Tuning a minibinder against N-alpha-acetyltransferase 40

The chemical problem at this site is covering an aromatic loop flanked by charged side chains. A binder has to shield the rings from water without burying nearby charges unpaired. The target is N-alpha-acetyltransferase 40 from Betaproteobacteria, and the binder is a 63-residue helical miniprotein. All structures and binding changes here are computed, with nothing measured in a lab.

Target sequence: MSTDAFTADTEHADTRPQPPAASRNGAFSLHPILVSDPELEYCLQLAHQNMSPYLERRGEQFSDGRWREFAPHSEFYLIVDDLDLTHAHVGFVSVRHDPDCPLALHIGDVQIEATQQNRGAGSTALQSVEHLAQSRGLSELTLNVFRDNPALRLYERFGFQLIDTQFYKYKMRKTL

Starting binder: MKIELNEKTQKVFERLKEEAKGMSVGEIHRLLNKEFEKYRRETDEDPLEIADFFEEIFDVLTA

The two are predicted to dock like this:
Amino acid sequence: MSTDAFTADTEHADTRPQPPAASRNGAFSLHPILVSDPELEYCLQLAHQNMSPYLERRGEQFSDGRWREFAPHSEFYLIVDDLDLTHAHVGFVSVRHDPDCPLALHIGDVQIEATQQNRGAGSTALQSVEHLAQSRGLSELTLNVFRDNPALRLYERFGFQLIDTQFYKYKMRKTL
Amino acid sequence: MKIELNEKTQKVFERLKEEAKGMSVGEIHRLLNKEFEKYRRETDEDPLEIADFFEEIFDVLTA
């Protein structure tokens, strides 16, 4: 169940997805980090904070240890507000290989800080990941999302379609 | 919500309701996850309808 620890269940407050627009999407950029960088702790804490309610509703606990165990299988990118020099970052996204979909880039996390939601950061991160996948010759994006996470609407509007389900989560895919 | 109970699904629900007595929310969730995978392997029903059925069971048992 390694993929469940890194689901794209993300920002609850970003429930009204921004339409893709060049000027708005140009406000954020992705900056890669290494899993050995101290910024990985920021990513863990944000994922822990954002994902705990979904897990706790189901009687489960977010496991820092499990997240750390799988982090080396992913590439991490900080989401940076290019127009706000007072913020180092507003969130992060992680991607990895999807063993069940070999032509896909799998989105493990899309996490936006609560105070930075509804500014198009999530949409911009998804667009950037799409371009990354295309630059690598990949033809799909995949992710998992809790069925009760409002981010589902963002993914649907971005063109993800349901391809599988557990009773509490969807697996979704976008063909590029 | 979407899956109407028939003789088969009513029997599954009643068995799971009995089995879940005394379980924590987390134990119920793990039980239902296991039973969802079993049920979908043993039937040709639409997995989305099966998931709706099991989510409804979860809501009832943890209310």

Binder helices 2 and 3 form the interface, surrounding target F167. Each step mutates the current lead, meaning the best design so far, and is compared with it.

The first step is A51L in helix 3, where the alanine touches target F167 and makes a backbone hydrogen bond to R147. So here's the deal with this variant: it is predicted to bind far worse. No reliable complex emerges, possibly because leucine needs more room than this spot offers.

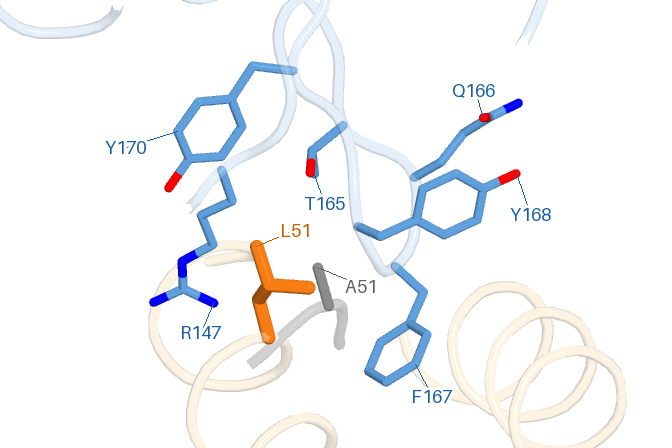
A51L beside target R147, F167 and Y170, with the old side chain gray, the new one orange and target residues blue. Each close-up shows one of several predicted models, with close polar atoms joined by dashes; the text follows the consensus of the predictions, so the two can differ.

Next is L32F in helix 2, where the leucine rests against target F167. The computed result is weaker binding. The new ring still meets F167, but binder N33 trades F167 for Y168, A51 loses F167, and F58 loses target R58. The extra bulk probably nudges its neighbors out of place.

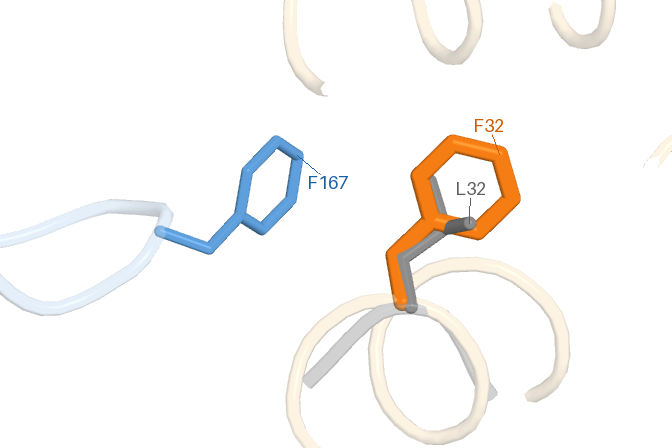
L32F beside target F167.

A51Y replaces the same alanine next to target R147 and F167. Against the current lead, it likely loses on binding by a wide margin. As with leucine, there is no dependable binding mode, which suggests that large side chains don't fit here.

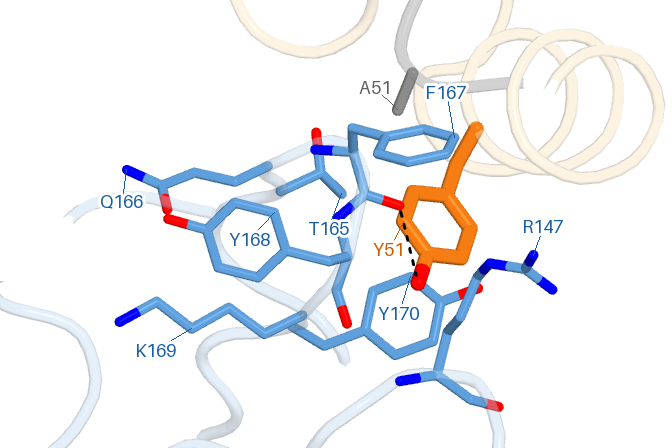
A51Y with target R147, F167 and nearby residues.

E55A changes a helix 3 glutamate that only grazes target R58, R147, F167 and Y168. Predicted affinity improves, and this becomes the current lead. A55 sits against R147, although binder A51 loses its hydrogen bond to that residue. Despite the nearby arginines, the glutamate had no steady salt bridge, so alanine may spare the cost of pulling a charge out of water.

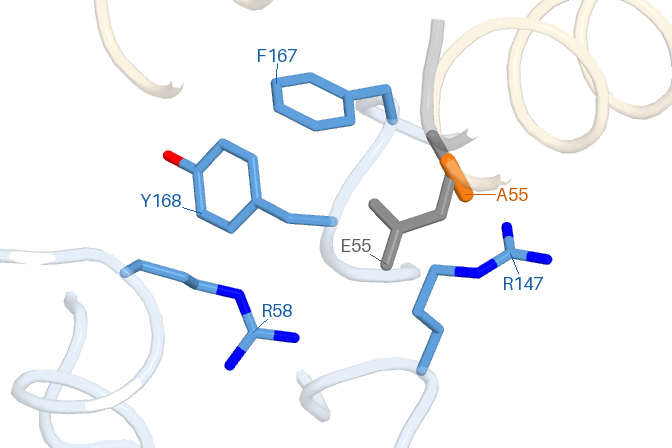
E55A among target R58, R147, F167 and Y168.

With A55 carried forward, H29R replaces a helix 2 histidine nestled against target R58, F167 and Y168. This substitution falls far short of the current lead in predicted binding. The arginine hydrogen-bonds to the R58 backbone and pairs with target E60, but it gives up F167, and binder R30 loses its own salt bridge to E60. It seems to sacrifice a good fit for a charge pair the binder already had.

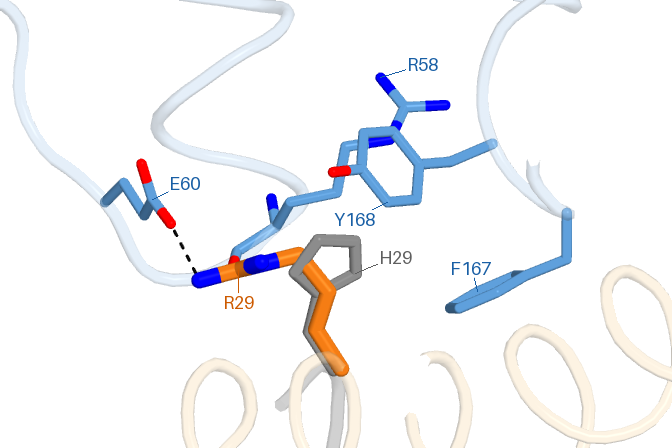
H29R with target R58, E60, F167 and Y168.

T9Q is in helix 1, at a threonine with no lasting target contact. Here's the deal with this one: predicted binding is about the same, so the lead stays. Glutamine makes no steady contact either, as you might expect away from the interface.

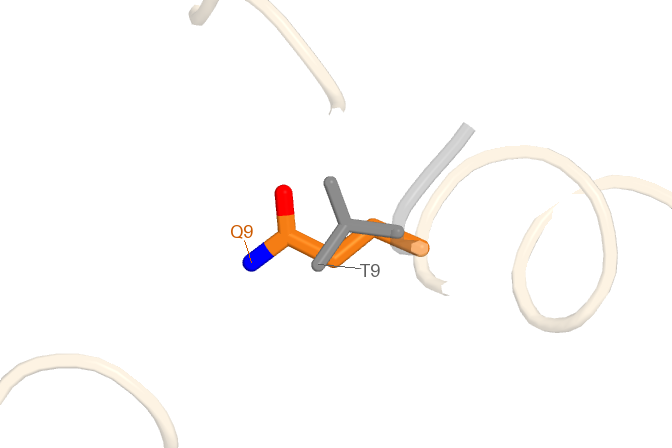
T9Q, with no target residue close enough to draw.

N33D puts a charge on helix 2, where the asparagine touches target F167. Computed binding is essentially unaltered, and the mutation is not kept. Aspartate has nearly the same shape and keeps that contact, so this position may be exposed enough to tolerate a charge.

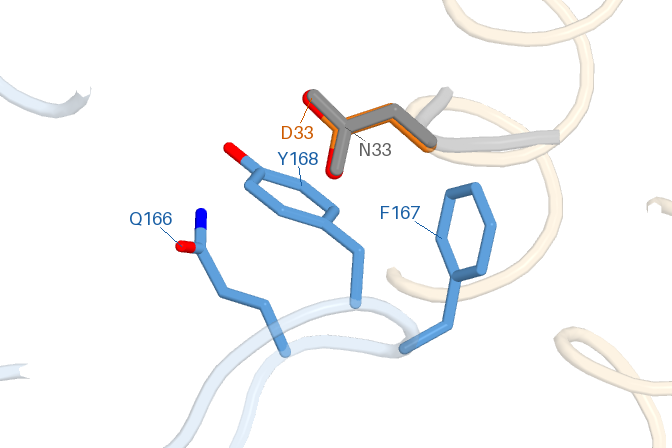
N33D beside target Q166, F167 and Y168.

N33V swaps that same asparagine on target F167 for a nonpolar residue. Against the current lead, it likely wins on binding, and it is carried forward with A55. The valine touches both F167 and Y168, while binder E37 gains a hydrogen bond to target Q166. Its methyl groups probably suit the two rings better than an amide or a carboxylate does.

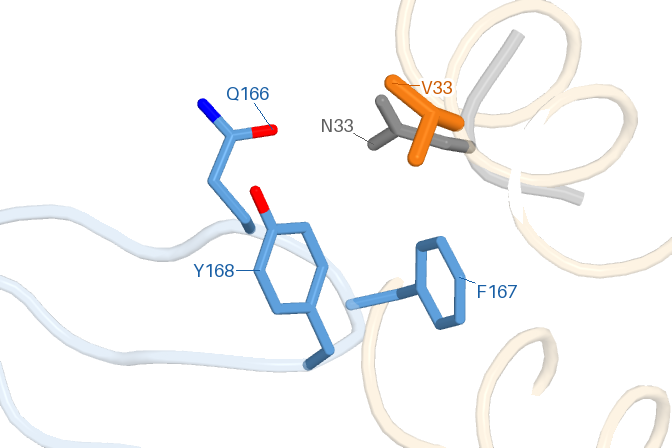
N33V beside target Q166, F167 and Y168.

H29F puts a nonpolar ring in place of the histidine that contacts target R58, F167 and Y168. Predicted affinity declines sharply, and the variant finds no convincing placement on the target. Since arginine also fares badly, the position may need histidine's particular combination of compactness and polarity.

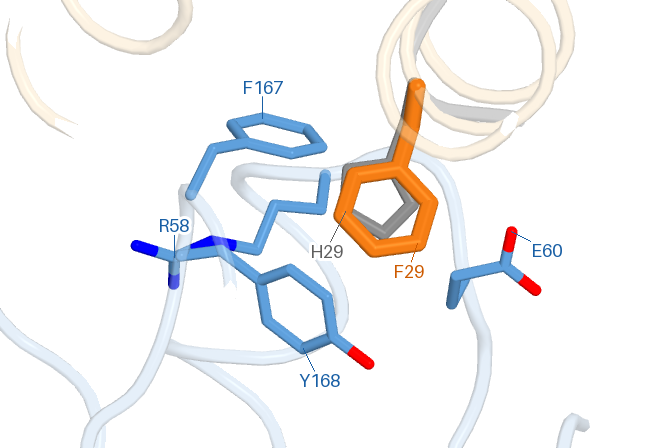
H29F laid onto the earlier design's pose, near target R58, E60, F167 and Y168.

A51L now returns in the lead carrying A55 and V33, where A51 lies against target F167. It underperforms that lead heavily in predicted binding. Again no reliable complex forms, so the nearby mutations apparently have not made room for leucine.

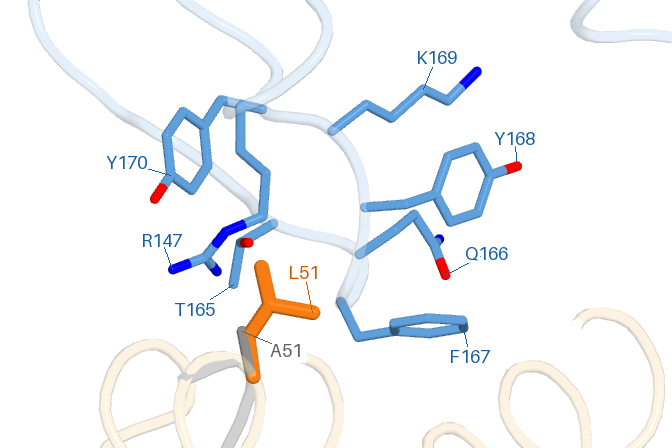
A51L laid onto the earlier design's pose, near target R147, F167 and Y170.

F54Y adds a hydroxyl to a helix 3 ring that leans on target F167. The deal here is about the same predicted binding, leaving the lead unchanged. Tyrosine keeps the F167 contact, binder A51 picks up target T165, and binder E37 loses its bond to Q166. The shared ring is probably what matters.

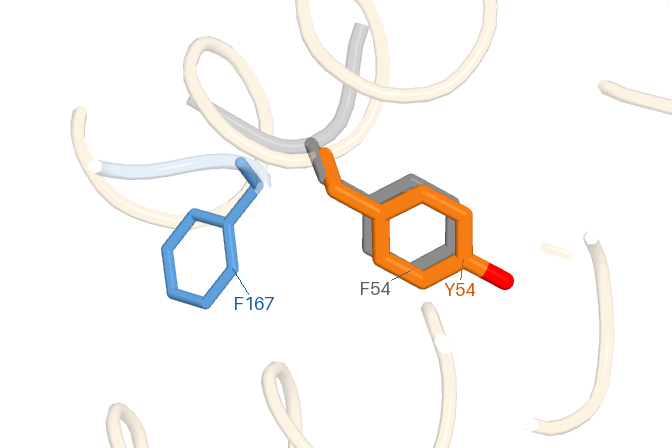
F54Y beside target F167.

L32E replaces the leucine on target F167 with an acid. Computed binding is much weaker, with no trustworthy arrangement of the two proteins. A carboxylate is a poor partner for a phenyl ring, and with phenylalanine also losing, the position seems to need both the greasiness and the size of leucine.

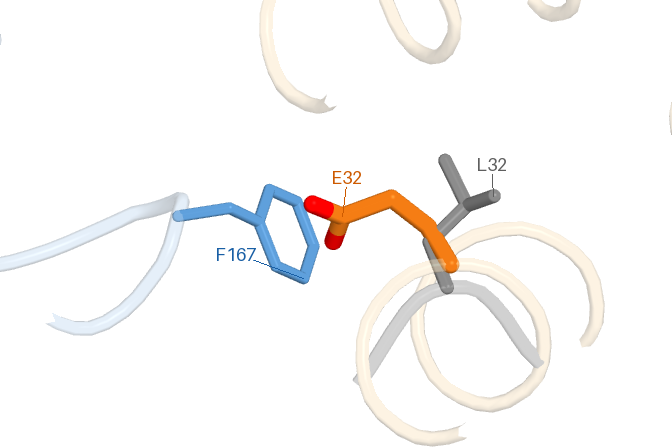
L32E laid onto the earlier design's pose, beside target F167.

E19L changes a helix 1 glutamate that has no regular contact with the target. Against the current lead, it likely comes out ahead on binding, so L19 joins A55 and V33. The leucine has no steady target contact either, but binder V33 now touches target Q166 and makes a backbone hydrogen bond to it. The mutation's own contacts don't explain the gain, though it might help settle the helical bundle.

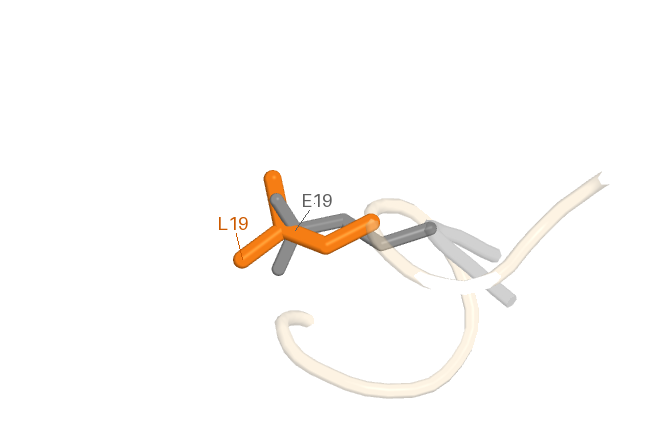
E19L, with no target residue close enough to draw.

F36L shrinks a helix 2 residue that spans target T165, Q166 and F167. Predicted affinity drops steeply, and no credible complex remains. Leucine is still hydrophobic, but it probably cannot cover this stretch the way a broad, flat ring can.

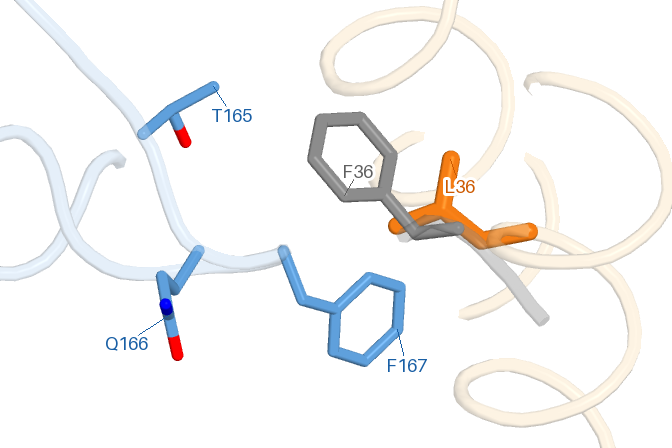
F36L beside target T165, Q166 and F167.

F58Y adds a hydroxyl to the helix 3 ring that touches target R58 and F167. It trails the current lead badly in predicted binding. Tyrosine keeps F167 and hydrogen-bonds to the target R57 backbone, but the R58 contact disappears, as do both links from binder V33 to Q166. Accommodating the hydroxyl may shift the binder at a cost greater than the new bond is worth.

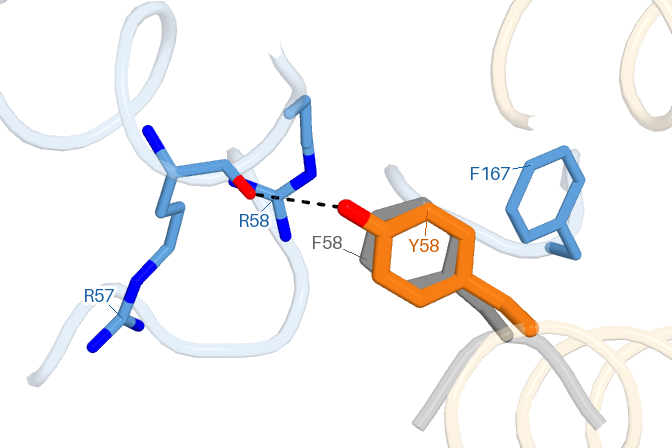
F58Y with target R57, R58 and F167.

H29F comes back in the lead carrying L19, where the histidine still meets target R58, F167 and Y168. Here's the deal this time: predicted binding is again far worse. The phenylalanine does settle against all three residues plus E60, but binder V33 loses its hold on Q166. A nonpolar ring beside the charged R58 and E60 may be a poor match, however many residues it touches.

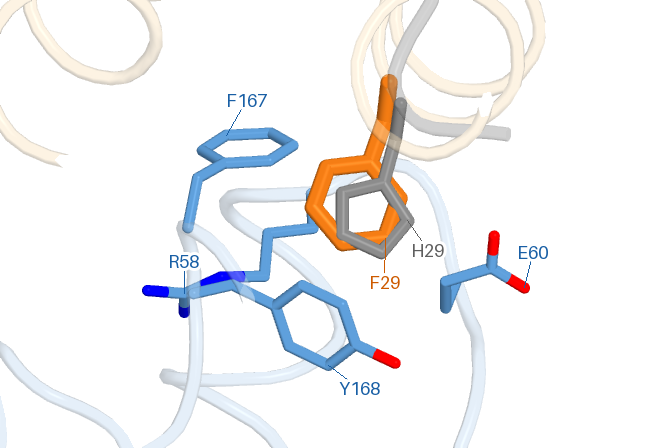
H29F among target R58, E60, F167 and Y168.

F36Y adds a hydroxyl to the ring lying across target T165, Q166 and F167. Computed binding barely changes, and the lead keeps F36. Tyrosine retains all three contacts and adds a hydrogen bond to the T165 backbone, while binder V33 stops packing against Q166. Taken with the leucine result, this points to the ring as the important feature.

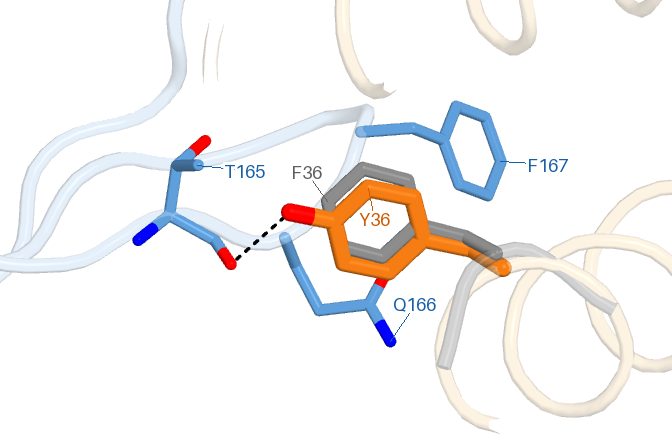
F36Y beside target T165, Q166 and F167.

The best design overall carries E19L, N33V and E55A. It is predicted to bind far better than the starting binder, with a confidently modelled interface.

Final binder: MKIELNEKTQKVFERLKELAKGMSVGEIHRLLVKEFEKYRRETDEDPLEIADFFAEIFDVLTA

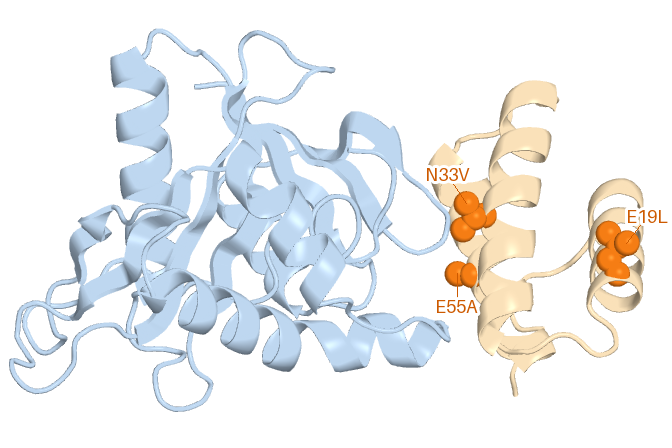
The whole final complex, with the target pale blue, the binder pale orange and side chains that differ from the start as orange spheres.

For this target, the predictions favor a close-fitting, mostly nonpolar cradle around F167, built from binder H29, L32, V33, F36, F54 and F58. They favor histidine at 29, leucine at 32, valine over asparagine or aspartate at 33, and phenylalanine at 58. Positions 36 and 54 do equally well with phenylalanine or tyrosine. Near target R147, alanine is preferred at both 51 and 55, and leucine at 19 appears to help indirectly.

Around that center, the model pairs binder R30, R40 and D52 with target E60, D164 and R147, respectively, and binder E37 with Q166. Binder V25 covers target R58 and G59, while L48 covers L162 and Y170. None of those binder positions was mutated, so their importance is untested.

The predictions argue against bulk at 51, charge or a larger ring at 32, arginine or phenylalanine at 29, losing the ring at 36, and a hydroxyl at 58. On this surface, they favor preserving the fit around F167 over adding a hydrogen bond or salt bridge that disturbs it.